# Fitting an antibody to a YceI-like protein

Our target is a lipid/polyisoprenoid-binding YceI-like domain-containing protein from Bacteroidota.

Here is its sequence: MKPILILLGLLFCAQGVAQKYYTKTGKIDFEASVAAFEPVKASHQAVTAILDTDTGDLAILALVKGFRFRNALMEEHFNENYAESDQYPKATFKGNLANFSTDDLGEVKTYTANGTLNFHGQSQEITTKVKLRPEGSTHVLETAFSVAPETFGIEIPSVVSEKISKQINIDVVLTLIKK

We begin with this antibody Fv: VH: QVQLQQSGPGLVKPSGTLSLTCAVSGASISDGSKWSWVRQSPGRGLEWIGGIQVGVSTRYSPSLKSRVTMSVDQPKNQFSLHLTSVTAADTAVYYCARRRRGALYWGQGTLVTVSS VL: DIQLTQSPSSLSVSVGDRVTITCRASQALQSAVAWYQQKPGKAPKLLLYANSNLGSGVPSRFSGSGSGTDFTLTISSLQPEDFATYYCQHGNKQIFFGGGTKVEIK

The target's site spans helical residues Glu76, Glu80, Asn81 and Tyr82, a loop from Glu84 to Pro89, strand and loop residues from Asn118 to Ser123, and a loop carrying Glu155, Pro157 and Val159. I number each chain sequentially and mark antibody residues as heavy-chain or light-chain.

Structures and binding changes alike come from computer prediction, not laboratory measurement. Each candidate is compared with its parent, the best design so far.

## The heavy-chain loops

Our first candidate has arginine in place of heavy-chain Gly32, leucine in place of heavy-chain Lys34 and tyrosine in place of heavy-chain Arg100. It scores far below the parent, with no reliable pose. The parent's lysine forms a salt bridge with target Glu84, and its arginine pairs with target Glu76 and Glu80. Removing those charges is a plausible cause.

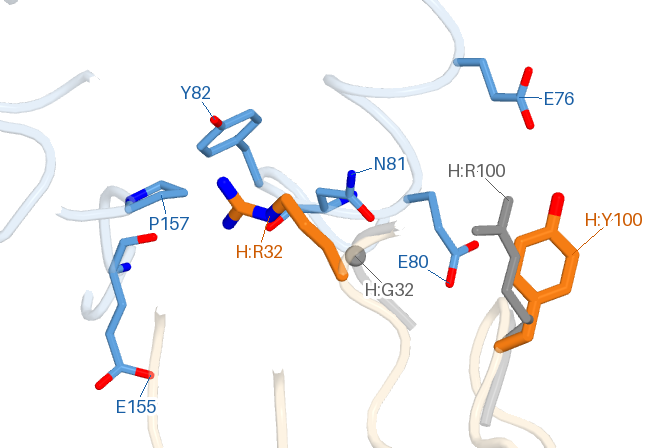
Arginine in place of heavy-chain Gly32 and tyrosine in place of heavy-chain Arg100 are overlaid on the parent's pose, old side chains gray, new ones orange, and target residues, including Glu76, Glu80 and Asn81, blue. Throughout, dashed lines are the polar contacts of just the one model drawn; the discussion ignores those that don't recur across predictions.

Next come glutamate in place of heavy-chain Gly32, isoleucine in place of heavy-chain Gly55 and phenylalanine in place of heavy-chain Gly102. The modelled interaction gets much weaker, and the antibody's placement is uncertain. The glycines lie near target Asn81, Pro157 and Gln87 respectively. Larger residues might crowd the interface or restrict the loops.

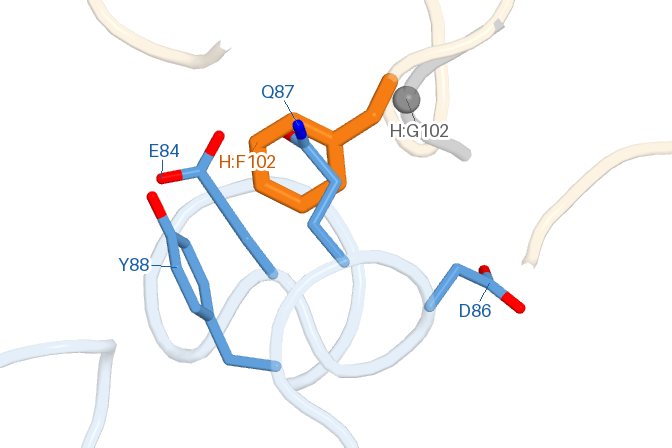
Phenylalanine in place of heavy-chain Gly102 is overlaid on the parent's pose near target Asp86 and Gln87.

Now take tyrosine in place of heavy-chain Gly32, isoleucine in place of heavy-chain Ser33 and lysine in place of heavy-chain Arg59. This candidate scores below the parent. Tyrosine rests against target Pro157 and Val159, isoleucine finds no lasting partner, and lysine preserves the salt bridge to target Glu155. However, heavy-chain Arg100 loses its hold on target Glu80, which may outweigh the added packing.

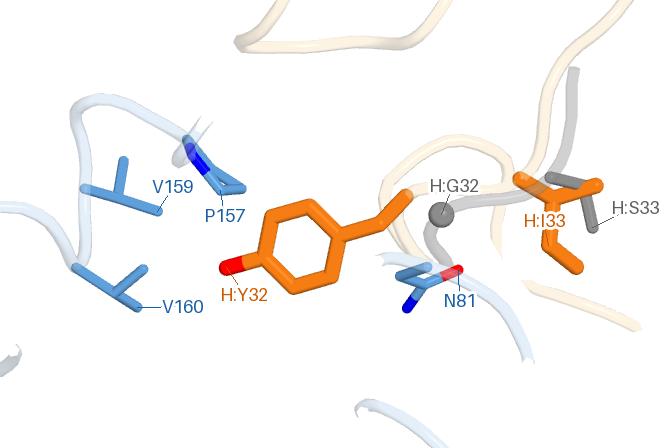
Tyrosine in place of heavy-chain Gly32 and isoleucine in place of heavy-chain Ser33 appear with target Asn81, Pro157 and Val159.

## Around target Asp86 and Gln87

With serine in place of light-chain Ala50, in CDR-L2, the antibody is predicted to bind more tightly. Alanine simply lies against target Asp86. Serine keeps that contact and adds a hydrogen bond to the aspartate's backbone, so a small hydroxyl group seems to suit this spot. This candidate becomes the parent.

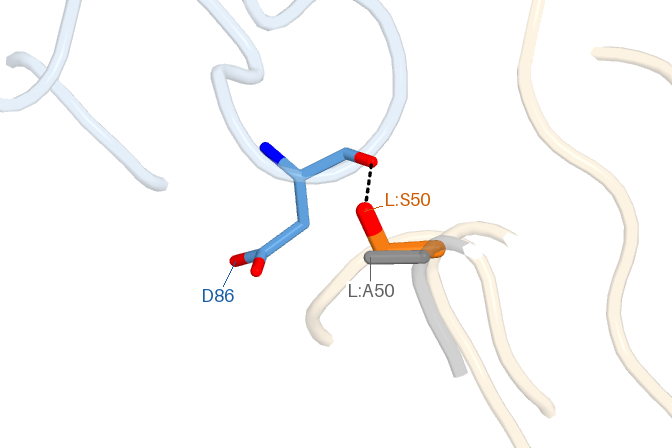
Serine in place of light-chain Ala50 is shown beside target Asp86.

To that we add aspartate in place of heavy-chain Gly55, tyrosine in place of heavy-chain Gly102 and asparagine in place of light-chain Tyr49. The result scores far below the parent and has no dependable pose. In the parent, heavy-chain Gly55 makes a backbone hydrogen bond with target Ser158, and light-chain Tyr49, a framework residue, leans on target Asp86. Disturbing either could matter.

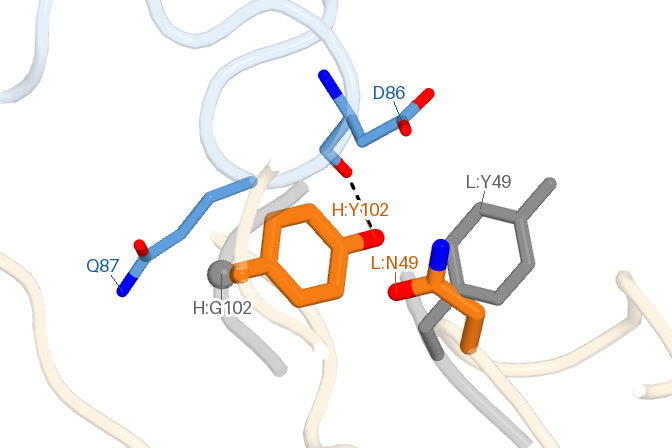
Tyrosine in place of heavy-chain Gly102 and asparagine in place of light-chain Tyr49 appear with target Asp86 and Gln87.

What about tyrosine in place of both heavy-chain Ser28 and light-chain Gln30, with alanine in place of light-chain Ser50? The modelled interaction gets weaker. Heavy-chain position 28 has no stable contact either way, while the light-chain tyrosine keeps target Gly121 and also reaches Asn118. Alanine gives up the hydrogen bond to target Asp86, undoing our earlier gain, and probably contributes to the drop.

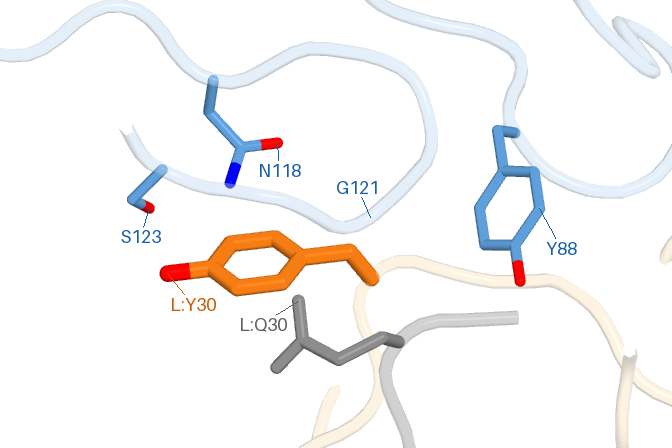
Tyrosine in place of light-chain Gln30 is shown with target Asn118 and Gly121.

Asparagine in place of light-chain Gly91, in CDR-L3, scores below the parent. It retains the backbone hydrogen bond to target Gln87 and adds packing there. Nearby, target Glu84 gains a salt bridge from heavy-chain Arg99 but loses a hydrogen bond from light-chain Asn92. This exchange does not clearly explain the decline.

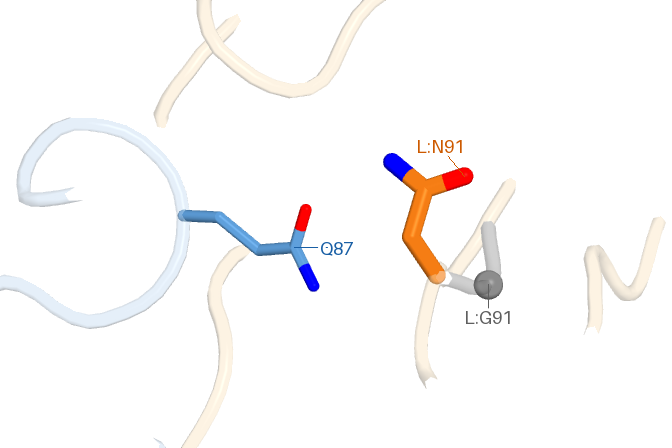
Asparagine in place of light-chain Gly91 is shown beside target Gln87.

## The glutamates and the Pro157 loop

Consider glutamate in place of heavy-chain Arg59, alanine in place of heavy-chain Arg99 and arginine in place of heavy-chain Gly102. Predicted binding is much weaker, with no trustworthy pose. The latter two positions only graze the target in the parent, but the first forms a salt bridge with target Glu155. Reversing that charge could turn attraction into repulsion.

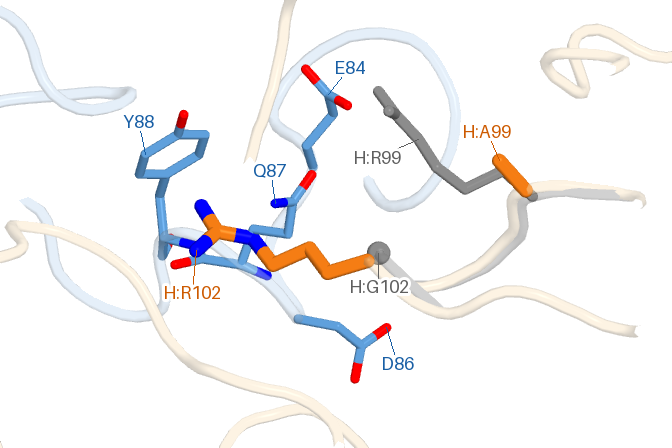
Arginine in place of heavy-chain Gly102 and alanine in place of heavy-chain Arg99 are overlaid on the parent's pose near target Glu84 and Gln87.

Next we have histidine in place of heavy-chain Gly55, threonine in place of light-chain Tyr49 and lysine in place of light-chain Ser50. This scores far below the parent and cannot be placed reliably. It alters the glycine bonded to target Ser158 and two residues touching target Asp86, so the damage could arise at either patch.

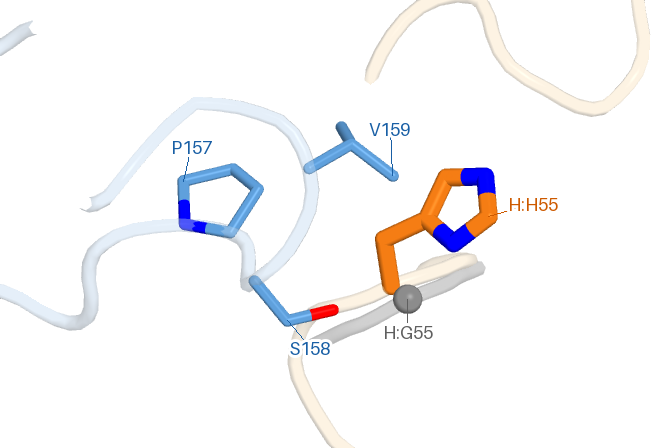
Histidine in place of heavy-chain Gly55 is overlaid on the parent's pose beside target Pro157, Ser158 and Val159.

With leucine in place of heavy-chain Gly32, valine in place of heavy-chain Gly55 and asparagine in place of heavy-chain Arg100, the modelled interaction gets much weaker. Leucine settles against target Glu76, His77, Glu80 and Asn81. But valine loses the backbone bond to target Ser158, and neutral asparagine offers only a hydrogen bond to target Glu80 where arginine made salt bridges. These polar losses probably outweigh the packing.

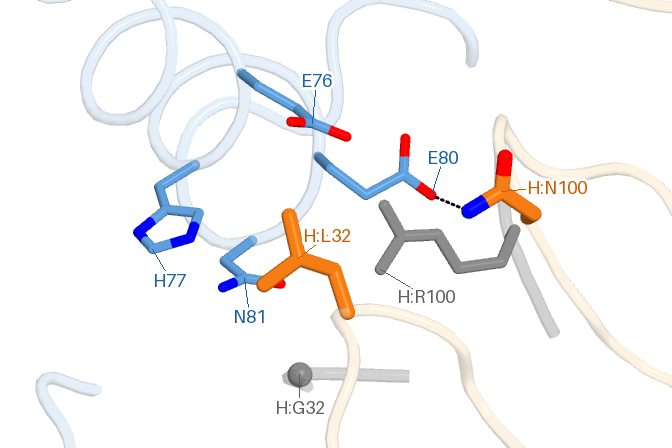
Leucine in place of heavy-chain Gly32 and asparagine in place of heavy-chain Arg100 appear with target Glu76, His77, Glu80 and Asn81.

Isoleucine in place of heavy-chain Thr58 scores about level with the parent. Neither residue steadily engages the target, which may explain the indifference. We keep threonine.

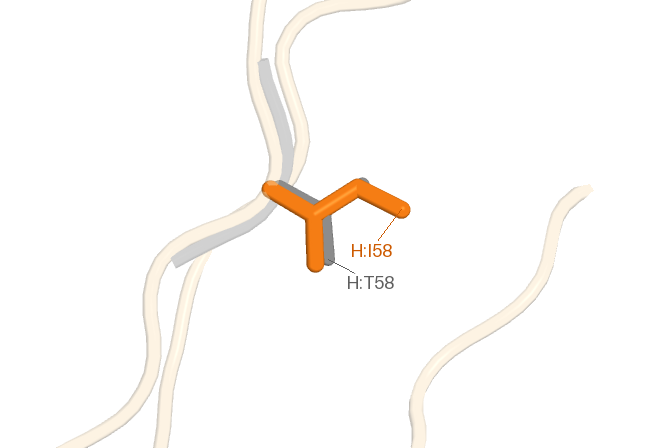
Isoleucine in place of heavy-chain Thr58 is shown with no target residue close enough to draw.

One position along, leucine in place of heavy-chain Arg59 gives a candidate predicted to bind more weakly. The salt bridge to target Glu155 disappears, and leucine makes no lasting contact. Because this replacement stands alone, it is our clearest suggestion that the charge pair helps this parent.

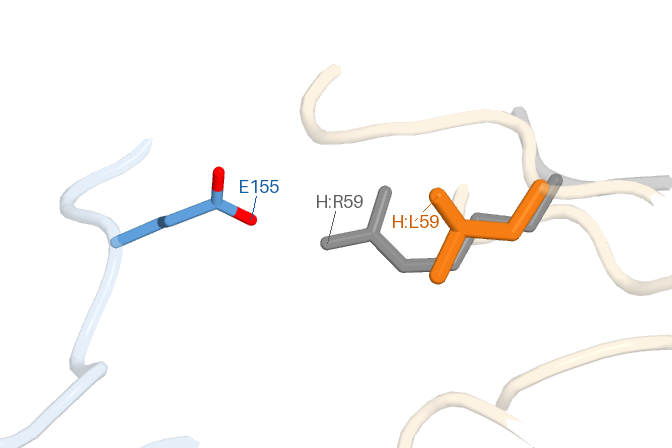
Leucine in place of heavy-chain Arg59 is shown with target Glu155.

## Around target Asn81 and Gly121

Our parent still differs from the start only by light-chain Ser50. Now come isoleucine in place of heavy-chain Asp31, methionine in place of heavy-chain Gly32 and asparagine in place of light-chain Gly91. The modelled interaction gets stronger, and all three carry forward.

The old CDR-H1 residues merely brush target Asn81. Isoleucine now covers target Pro157 and Val159, while flexible methionine fits against target Asn81, Tyr82 and Pro157. Asparagine adds packing and a further hydrogen bond to target Gln87. Salt bridges shift too: heavy-chain Lys34 gains target Glu80 and heavy-chain Arg99 gains target Glu84, while heavy-chain Arg100 loses target Glu80 and heavy-chain Arg59 loses target Glu155. Since the asparagine alone scores below the same parent, the CDR-H1 changes appear to matter, perhaps by burying nonpolar surface, though we cannot divide the credit.

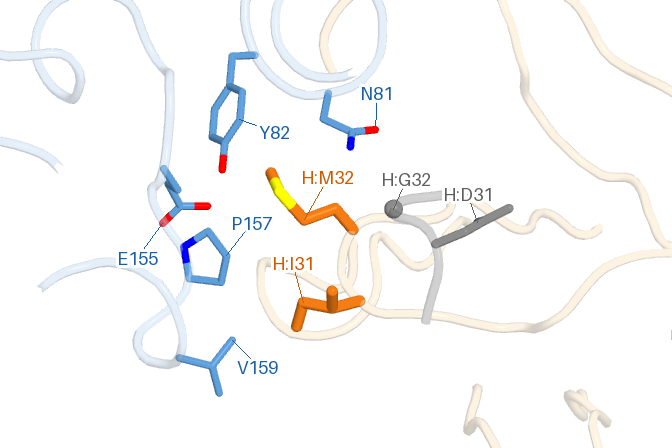
Isoleucine in place of heavy-chain Asp31 and methionine in place of heavy-chain Gly32 appear with target Asn81, Tyr82, Pro157 and Val159.

Then take lysine in place of heavy-chain Gln53, asparagine in place of heavy-chain Ser57 and leucine in place of light-chain Gln30. This candidate scores above the parent and succeeds it. Glancing contacts become definite: lysine donates a hydrogen bond to the backbone of target Asn81, asparagine hydrogen-bonds to target Glu155, and leucine lies against target Asn118 and Gly121. Heavy-chain Arg59 also recovers its salt bridge. Any of these could contribute.

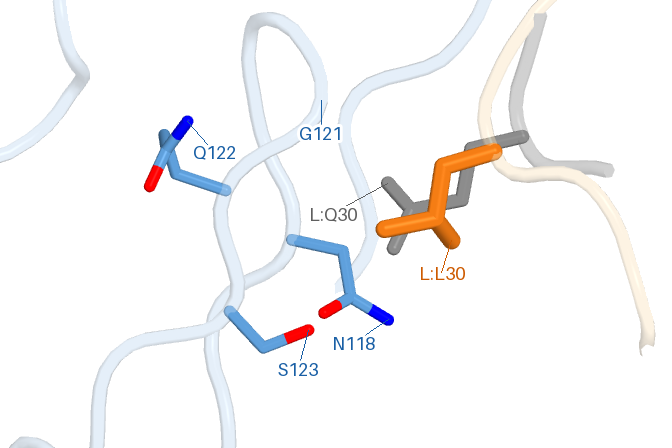
Leucine in place of light-chain Gln30 is shown with target Asn118, Gly121, Gln122 and Ser123.

## The whole interface

That candidate is our best overall, predicted to bind far more tightly than the start, with a confidently modelled interface.

Here is its sequence: VH: QVQLQQSGPGLVKPSGTLSLTCAVSGASISIMSKWSWVRQSPGRGLEWIGGIKVGVNTRYSPSLKSRVTMSVDQPKNQFSLHLTSVTAADTAVYYCARRRRGALYWGQGTLVTVSS VL: DIQLTQSPSSLSVSVGDRVTITCRASQALLSAVAWYQQKPGKAPKLLLYSNSNLGSGVPSRFSGSGSGTDFTLTISSLQPEDFATYYCQHNNKQIFFGGGTKVEIK

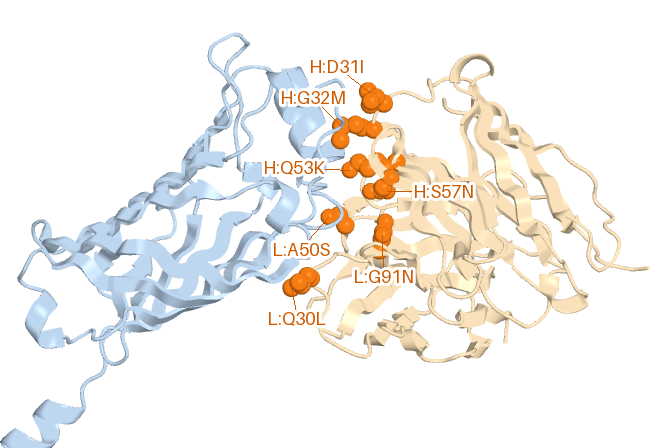
The final complex shows the target in pale blue and the antibody in pale orange, with side chains that differ from the start as orange spheres.

So what does this target want? The predictions favor positive side chains facing its glutamates: heavy-chain Lys34, Arg99 and Arg100 across target Glu76, Glu80 and Glu84, and heavy-chain Arg59 at target Glu155. At target Asp86 they favor a small hydrogen-bonding residue, light-chain Ser50, beside aromatic light-chain Tyr49. Light-chain Ser31, Ala32 and Asn92 hold target Gln87 and Tyr88.

In combination, they also favor nonpolar side chains at heavy-chain positions 31 and 32 and light-chain position 30, with hydrogen-bonding ones at heavy-chain positions 53 and 57 and light-chain position 91. They argue against adding that last asparagine alone, or trading away the basic residues for extra packing. Heavy-chain Gly55 and Gly102 look safest left as they are: every candidate replacing either scores far below its parent, although always with other replacements alongside.